Side-chain changes in a nanobody modelled against small nuclear ribonucleoprotein E

The starting design is a 124-residue nanobody (VHH) that sits across a helix and the neighbouring strands of its target, small nuclear ribonucleoprotein E from Opisthokonta. All structures and binding outcomes here are computed, and none comes from measurement.

Target sequence: MSSKQTKQTNLPPINLIFKFLQQSSVVTIWLYEQTQSRIQGKIRGFDEFMNIVIDDAVELSNGKKSELGRILLKGDNITLISSLDV

Starting design: QVQLVESVGGLVQPGDSLRLSCAASGPTSSIYAVAWFRQVPGKEREFVSHIFRSGGTFYADSVEGRFTISRDSAKRTVYLQMNTLAPEDTAAYYCAATLRRRFLTLEPEAFDSWGQGTLVTVSS

Folding the sequences together gives this model.
């Protein structure tokens, strides 16, 4: 459990993405209509429309792990981004 | 070529405020974003703050809440208001701009134009 919750009230969603970038966090990203898979990697960059470049990306699906390298995720396809360092 | 010129920095006391400006000239309509970096001798340039042309702003954790980046488009100038300065803020401050690029990154190599740098010294 993170020891630093709720301190960033009113933080716009894009600023949270920036914090993940700045901290070099490994993020988990869930995509629209893909309930059994997720993407993990480090954010390399992003734009004003929340399109995100992920480096060292892997796809985790049904117990399988696929290496994707560097990918661009379109903001419209993203439903959840998390960084739980535990 | 886009040219950036920082204002003169200065020597201040802990707790003081200082405002830096970054005046742009040339084909400034090509600027997508402006950032401030700082560098202590012997260390790599460190990201400080960033503003997109659209107005979105971002800050390094070490300065958030104390520094404010803003833009006056009529004057083609970006400002960095630095409040509550501390000795660890002592550095050469640089403004930089991205041209034709749409992604924010923290790497200095991603920036196309740089100012000459200006020294800010906060006495200890």
């Amino acid at each position: 459990m993170s020891s630093k919750q709720t301190k960033q009230t009113n933080l716009p969603p894009i600023n949270l993405i920036f914090k993940f970038l700045q901290q070099s966090s490994v993020v988990t990203i869930w995509l629209y209509e893909q309930t059994q898979s997720r993407i993990q990697g480090k954010i390399r960059g992003f734009d004003e429309f929340m399109n995100i470049v992920i480096d060292d990306a892997v796809e985790l699906s049904n117990g399988k792990k696929s290496e994707l390298g560097r990918i661009l995720l379109k903001g419209d396809n993203i439903t959840l981004i998390s960084s739980l360092d535990v | 070529q886009v040219q950036l010129v920082e204002s003169v920095g200065g020597l201040v006391q802990p707790g003081d405020s200082l405002r830096l400006s970054c005046a742009a000239s040339g084909p400034t309509s090509s600027i997508y974003a402006v950032a401030w970096f700082r560098q202590v001798p012997g260390k790599e340039r460190e990201f400080v703050s960033h503003i997109f042309r659209s107005g979105g702003t971002f800050y390094a954790d070490s300065v958030e809440g104390r520094f404010t980046i803003s833009r006056d488009s009529a004057k083609r100038t970006v400002y960095l208001q630095m409040n509550t300065l501390a000795p660890e803020d002592t550095a050469a401050y640089y403004c930089a701009a991205t041209l034709r690029r749409r992604f924010l990154t923290l790497e200095p190599e991603a920036f196309d134009s740089w100012g000459q740098g200006t020294l800010v010294t906060v006495s200890s």

Residues are numbered sequentially along each chain, without an antibody numbering scheme. In CDR3, the binder's F103 lies on the target's strands, L104 bridges target F18 and F46, and L106 rests against the helix. In CDR2, F58 also spans helix and strand, while F52 and S54 meet target E48. From the framework, F47 touches target F18, D61 hydrogen-bonds to target Q22, and D61 and E64 form salt bridges with target K19. Every mutation is in the binder, and each step is compared with the working design, the best one so far.

Step 1. If S54N+L104V is engineered into this binder, the target is predicted to find it a far looser partner. S54 hydrogen-bonds to target E48, while L104 lies against target F18 and F46 and makes a backbone hydrogen bond with F46. Valine is shorter and branches near the backbone, so it may fill that space poorly. The variant cannot be placed reliably, however, and either mutation could be responsible.

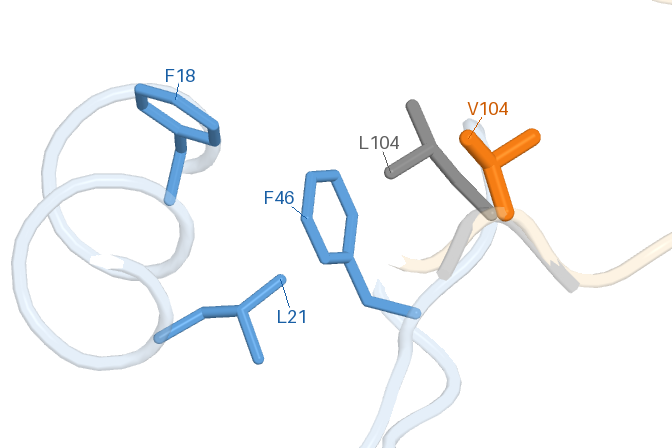
L104V beside target F18, L21 and F46, with the old side chain gray, the new one orange and target residues blue. In every panel, a dashed line is a polar contact in that particular model; only those that persist from model to model count as bonds in the text.

Step 2. For the binder carrying F52W+F103S, the modelled association is disfavored relative to the working design. F52 leans on target E48, and F103 covers target G45, F46, D47, N51, V53 and L72. The variant's position is uncertain, but a small, polar serine would probably leave much of that surface bare, and tryptophan needs extra room.

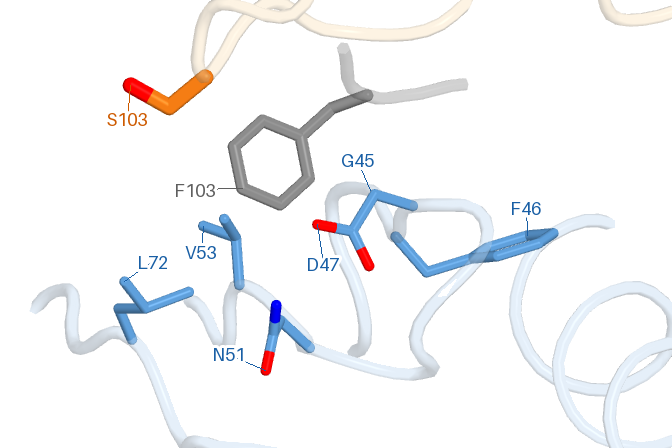
F103S, laid onto the earlier design's pose, with target G45, F46, D47, N51, V53 and L72.

Step 3. One would expect the F103N+L104E variant to bind much more weakly than the working design. Two adjacent nonpolar side chains, both in contact with target F46, become an amide and an acid. No dependable complex emerges, plausibly because burying these polar groups would cost them their hydrogen bonds to water.

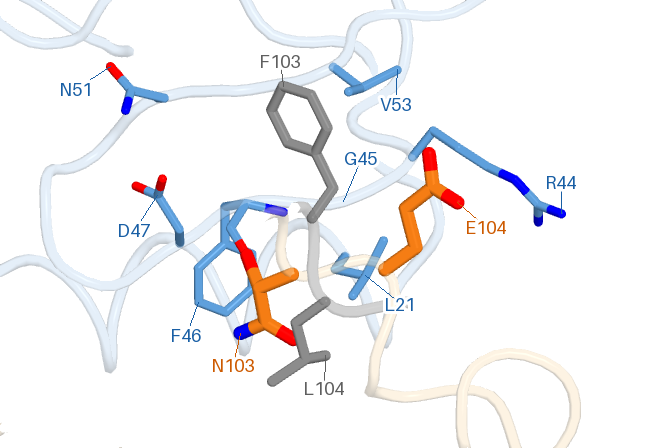
F103N+L104E near target L21, R44, G45, F46, D47, N51 and V53.

Step 4. S54M+F58S yields a binder predicted to grip the target far less firmly. Methionine lacks the hydroxyl that S54 offers target E48, and serine removes the ring lying over target I14, N15, F18 and F46. Either loss could matter, and the variant's placement is too doubtful to show what replaces these contacts.

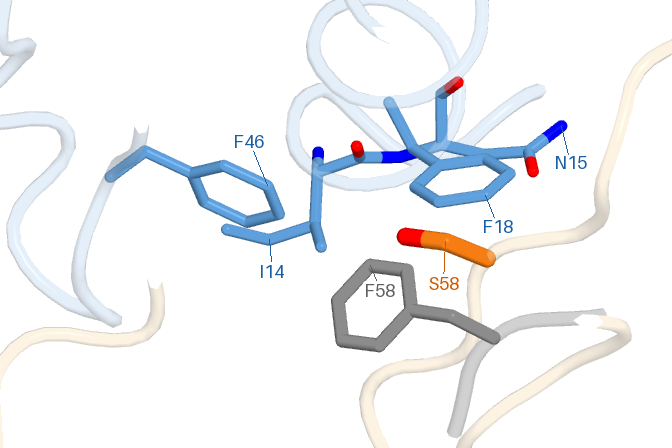
F58S with target I14, N15, F18 and F46.

Step 5. With F58V+F103G engineered into the binder, the target is expected to find it a much looser partner. Both original rings touch target F46. Valine keeps only a short nonpolar group and glycine has no side chain, so lost packing probably explains why the variant finds no well-defined position. The working design is still the starting one.

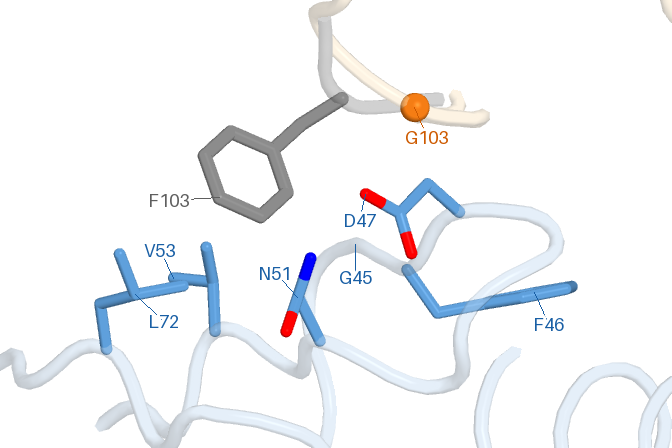
F103G with target G45, F46, D47, N51, V53 and L72.

Step 6. For the binder carrying G56R+T57P, the computed association is favored over the working design. G56 has no consistent contact, whereas arginine reaches target I14, which suits the nonpolar stem of its side chain. Proline gives up the faint contact of T57 with target N15 but may stiffen CDR2. Their contributions cannot be separated, and both enter the working design.

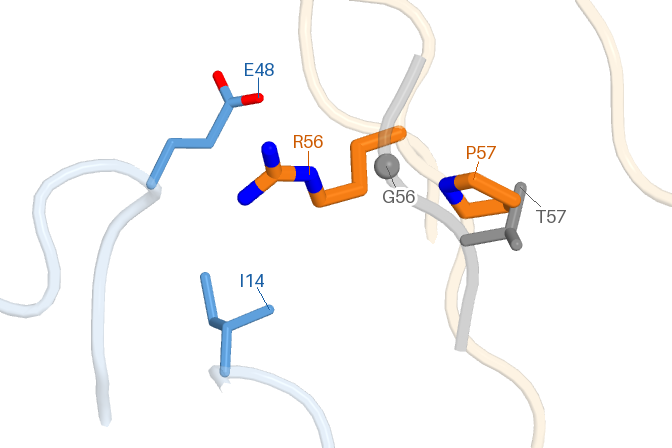
G56R+T57P near target I14 and E48.

Step 7. One would expect S54D+F103L to bind far more weakly than this new working design. The hydrogen bond to target E48 dwindles to a glancing contact, consistent with repulsion between two acids. Leucine keeps target F46 and V53 and meets G45, but loses D47 and L72, suggesting that it covers this surface less well than a flat ring. The binder's R56 also leaves target I14.

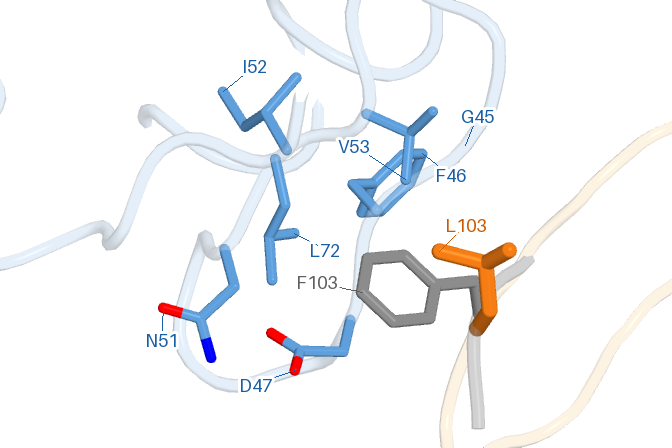
F103L with target G45, F46, D47, N51, I52, V53 and L72.

Step 8. F52Y+F58S yields a binder with a much weaker predicted grip. Tyrosine adds a hydroxyl to a ring now resting on target D47 and E48, and serine again removes the ring spanning helix and strand. The complex is poorly defined, as in step 4, which casts suspicion on the shared F58S without isolating it.

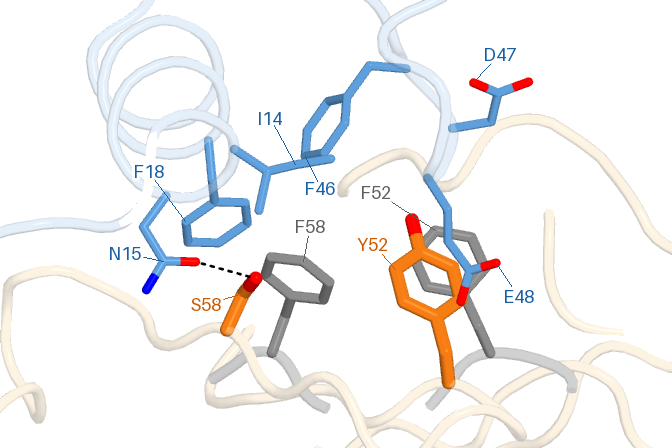
F58S+F52Y with target I14, N15, F18, F46, D47 and E48.

Step 9. If S54N+F58W is introduced, the target should find the binder a far looser partner in the model. Tryptophan preserves the contacts with target I14, N15, F18 and F46, but asparagine does not keep the hydrogen bond to target E48. The binder's F52 also loses target E48, and its R56 loses target I14. Either larger side chain may be nudging CDR2 out of place.

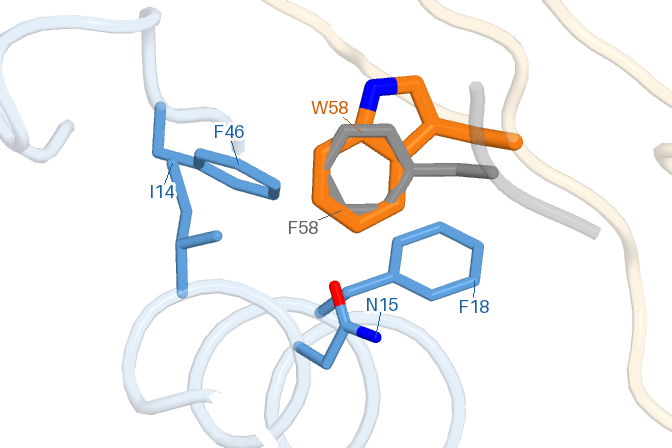
F58W with target I14, N15, F18 and F46.

Step 10. For the binder carrying R56S+E107G, the predicted association is strongly disfavored relative to the working design. Serine is probably too short to reach target I14 as R56 does, and glycine removes an acid that brushes target R44 while making CDR3 more flexible. The variant's placement is unreliable, so these explanations remain tentative.

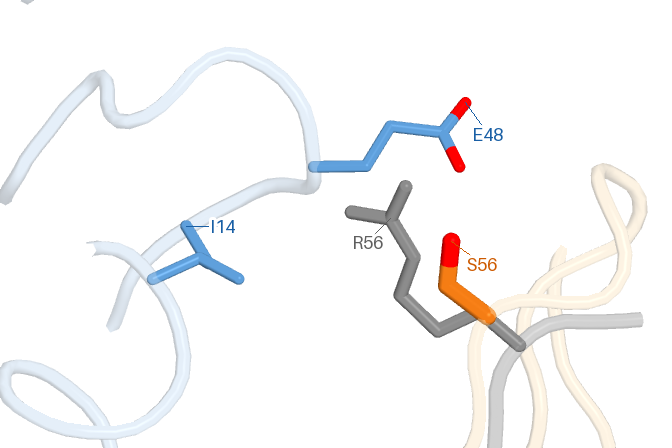
R56S near target I14 and E48.

Step 11. One would expect the Y59W+F103V variant to bind much more weakly. Y59 only grazes target F18 and Q22, whereas W59 gains a backbone hydrogen bond to Q22. Valine, like leucine before it, touches target G45, F46 and V53 but misses D47 and L72. The binder also loses backbone hydrogen bonds between D61 and target Q22 and between T105 and target R44, so the new bond seems insufficient compensation.

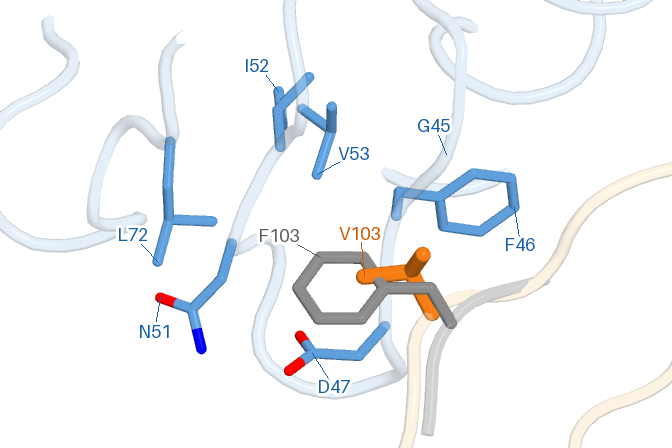
F103V with target G45, F46, D47, N51, I52, V53 and L72.

Step 12. R56L+L104N yields a binder computed to grip far less firmly. Leucine removes the charge and some of the reach of the arginine beside target I14. Asparagine resembles L104 in size but brings a polar amide to target F18 and F46, a probable mismatch. No trustworthy arrangement results, and the design from step 6 stands.

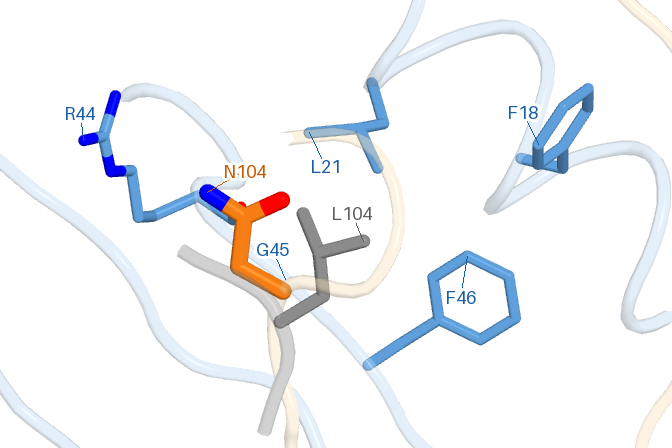
L104N with target F18, L21, R44, G45 and F46.

Step 13. If Y32S+R102D is engineered into this binder, the target is predicted to find it a tighter partner. Position 32, in CDR1, has no lasting target contact before or after. R102 skims target F46 and D47, whereas D102 lies near the like charge of target E48, and the binder's R56 loses target I14. These contacts do not explain the gain. Both mutations join the working design.

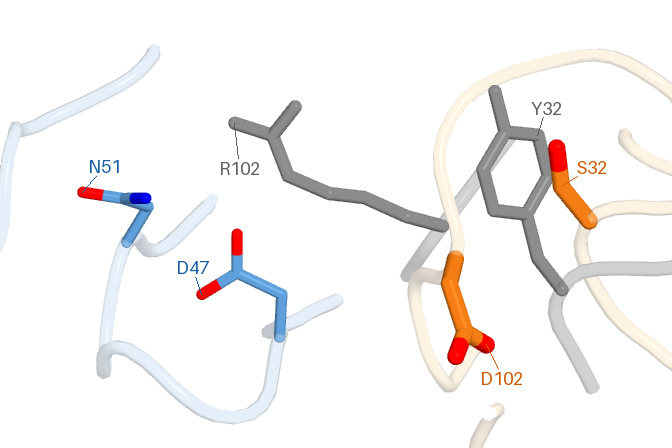
R102D+Y32S near target D47 and N51.

Step 14. For the binder carrying F52T+L104H, the modelled association is heavily disfavored relative to the updated working design. Threonine removes a ring that now lies along target F46, D47 and E48. Histidine is more polar than leucine and differently shaped, so it may fit badly against target F18 and F46. Where the variant sits is uncertain.

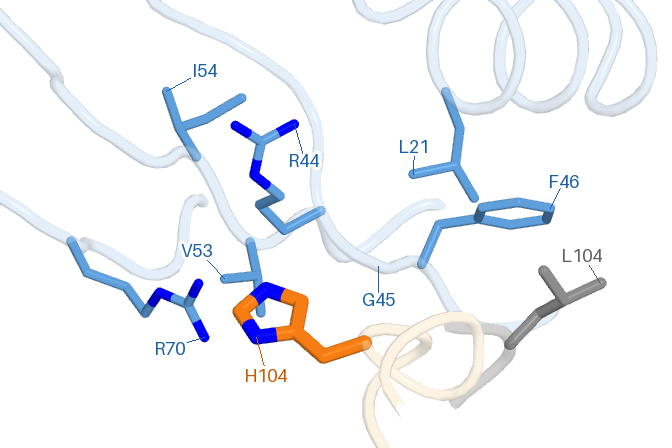
L104H, laid onto the earlier design's pose, with target L21, R44, G45, F46, V53, I54 and R70.

Step 15. One would expect F58W+F103Y to bind far more weakly than the working design. Tryptophan keeps the contacts of F58 and adds target N15, while tyrosine keeps those of F103 except target N51. Elsewhere, the binder's F52 loses target F46, and D61 loses its backbone hydrogen bond to target Q22. The enlarged side chains may shift the binder, although these modest changes explain so large a drop only partly.

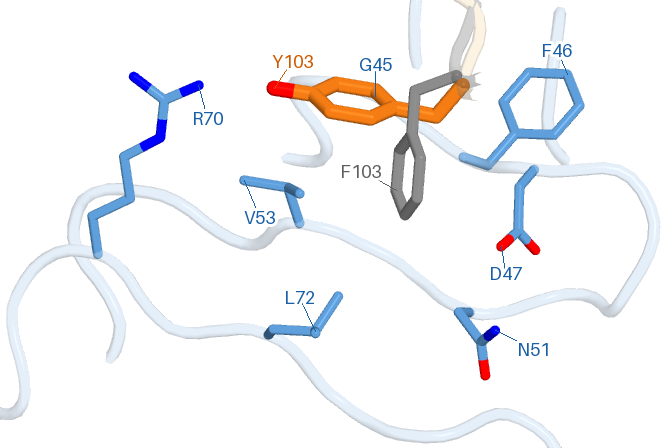
F103Y with target G45, F46, D47, N51, V53, R70 and L72.

Step 16. A33S+L106F yields a binder predicted to grip more firmly than the working design. Neither alanine nor serine at position 33 engages the target consistently. L106 by now touches only target L21, whereas phenylalanine reaches F18, L21 and Q22. Broader coverage of the helix is a plausible cause, though an indirect effect of A33S cannot be excluded. Both mutations are kept.

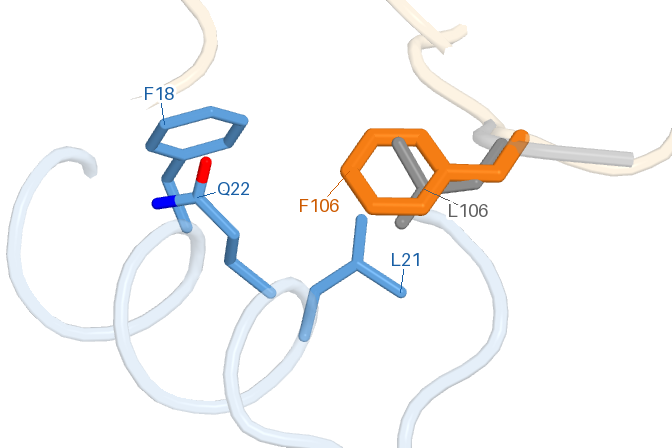
L106F with target F18, L21 and Q22.

The best design overall is that of step 16, carrying Y32S+A33S+G56R+T57P+R102D+L106F. Its interface is modelled with confidence, and it is predicted to bind far better than the starting design.

Final design: QVQLVESVGGLVQPGDSLRLSCAASGPTSSISSVAWFRQVPGKEREFVSHIFRSGRPFYADSVEGRFTISRDSAKRTVYLQMNTLAPEDTAAYYCAATLRRDFLTFEPEAFDSWGQGTLVTVSS

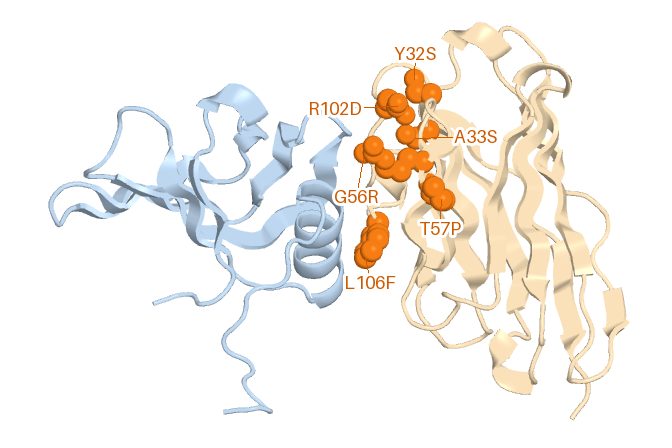
The whole final complex, with the target pale blue, the binder pale orange and side chains that differ from the start as orange spheres.

The predictions favor a binder that covers the nonpolar surface around target F18 and F46. Phenylalanines at binder positions 58 and 103 and leucine at 104 form this core, with L104 also pairing its backbone with target F46. Binder F47 supports it at target F18, and a phenylalanine at 106 extends it to target L21 and Q22.

Around the core, the favored arrangement has binder F52 against target D47 and E48, a small hydroxyl at 54 bonding to target E48, and an arginine at 56, which forms a salt bridge with the same residue in the final model. Binder D61 hydrogen-bonds to target Q22, and T105 to the backbone of target R44. The acidic binder residue E107 rests on target R44 and pairs with R70. Like charges appear tolerable in places, since binder D102 remains near target E48 and E107 near target D55.

The predictions argue against smaller or more polar side chains at binder positions 58, 103 and 104, and against assuming that a larger ring will help, as variants enlarging 52, 58 or 103 all fare worse. So does every variant replacing S54 or R56. Because the mutations come in pairs, each preference is an inference, best supported where several different substitutions point the same way.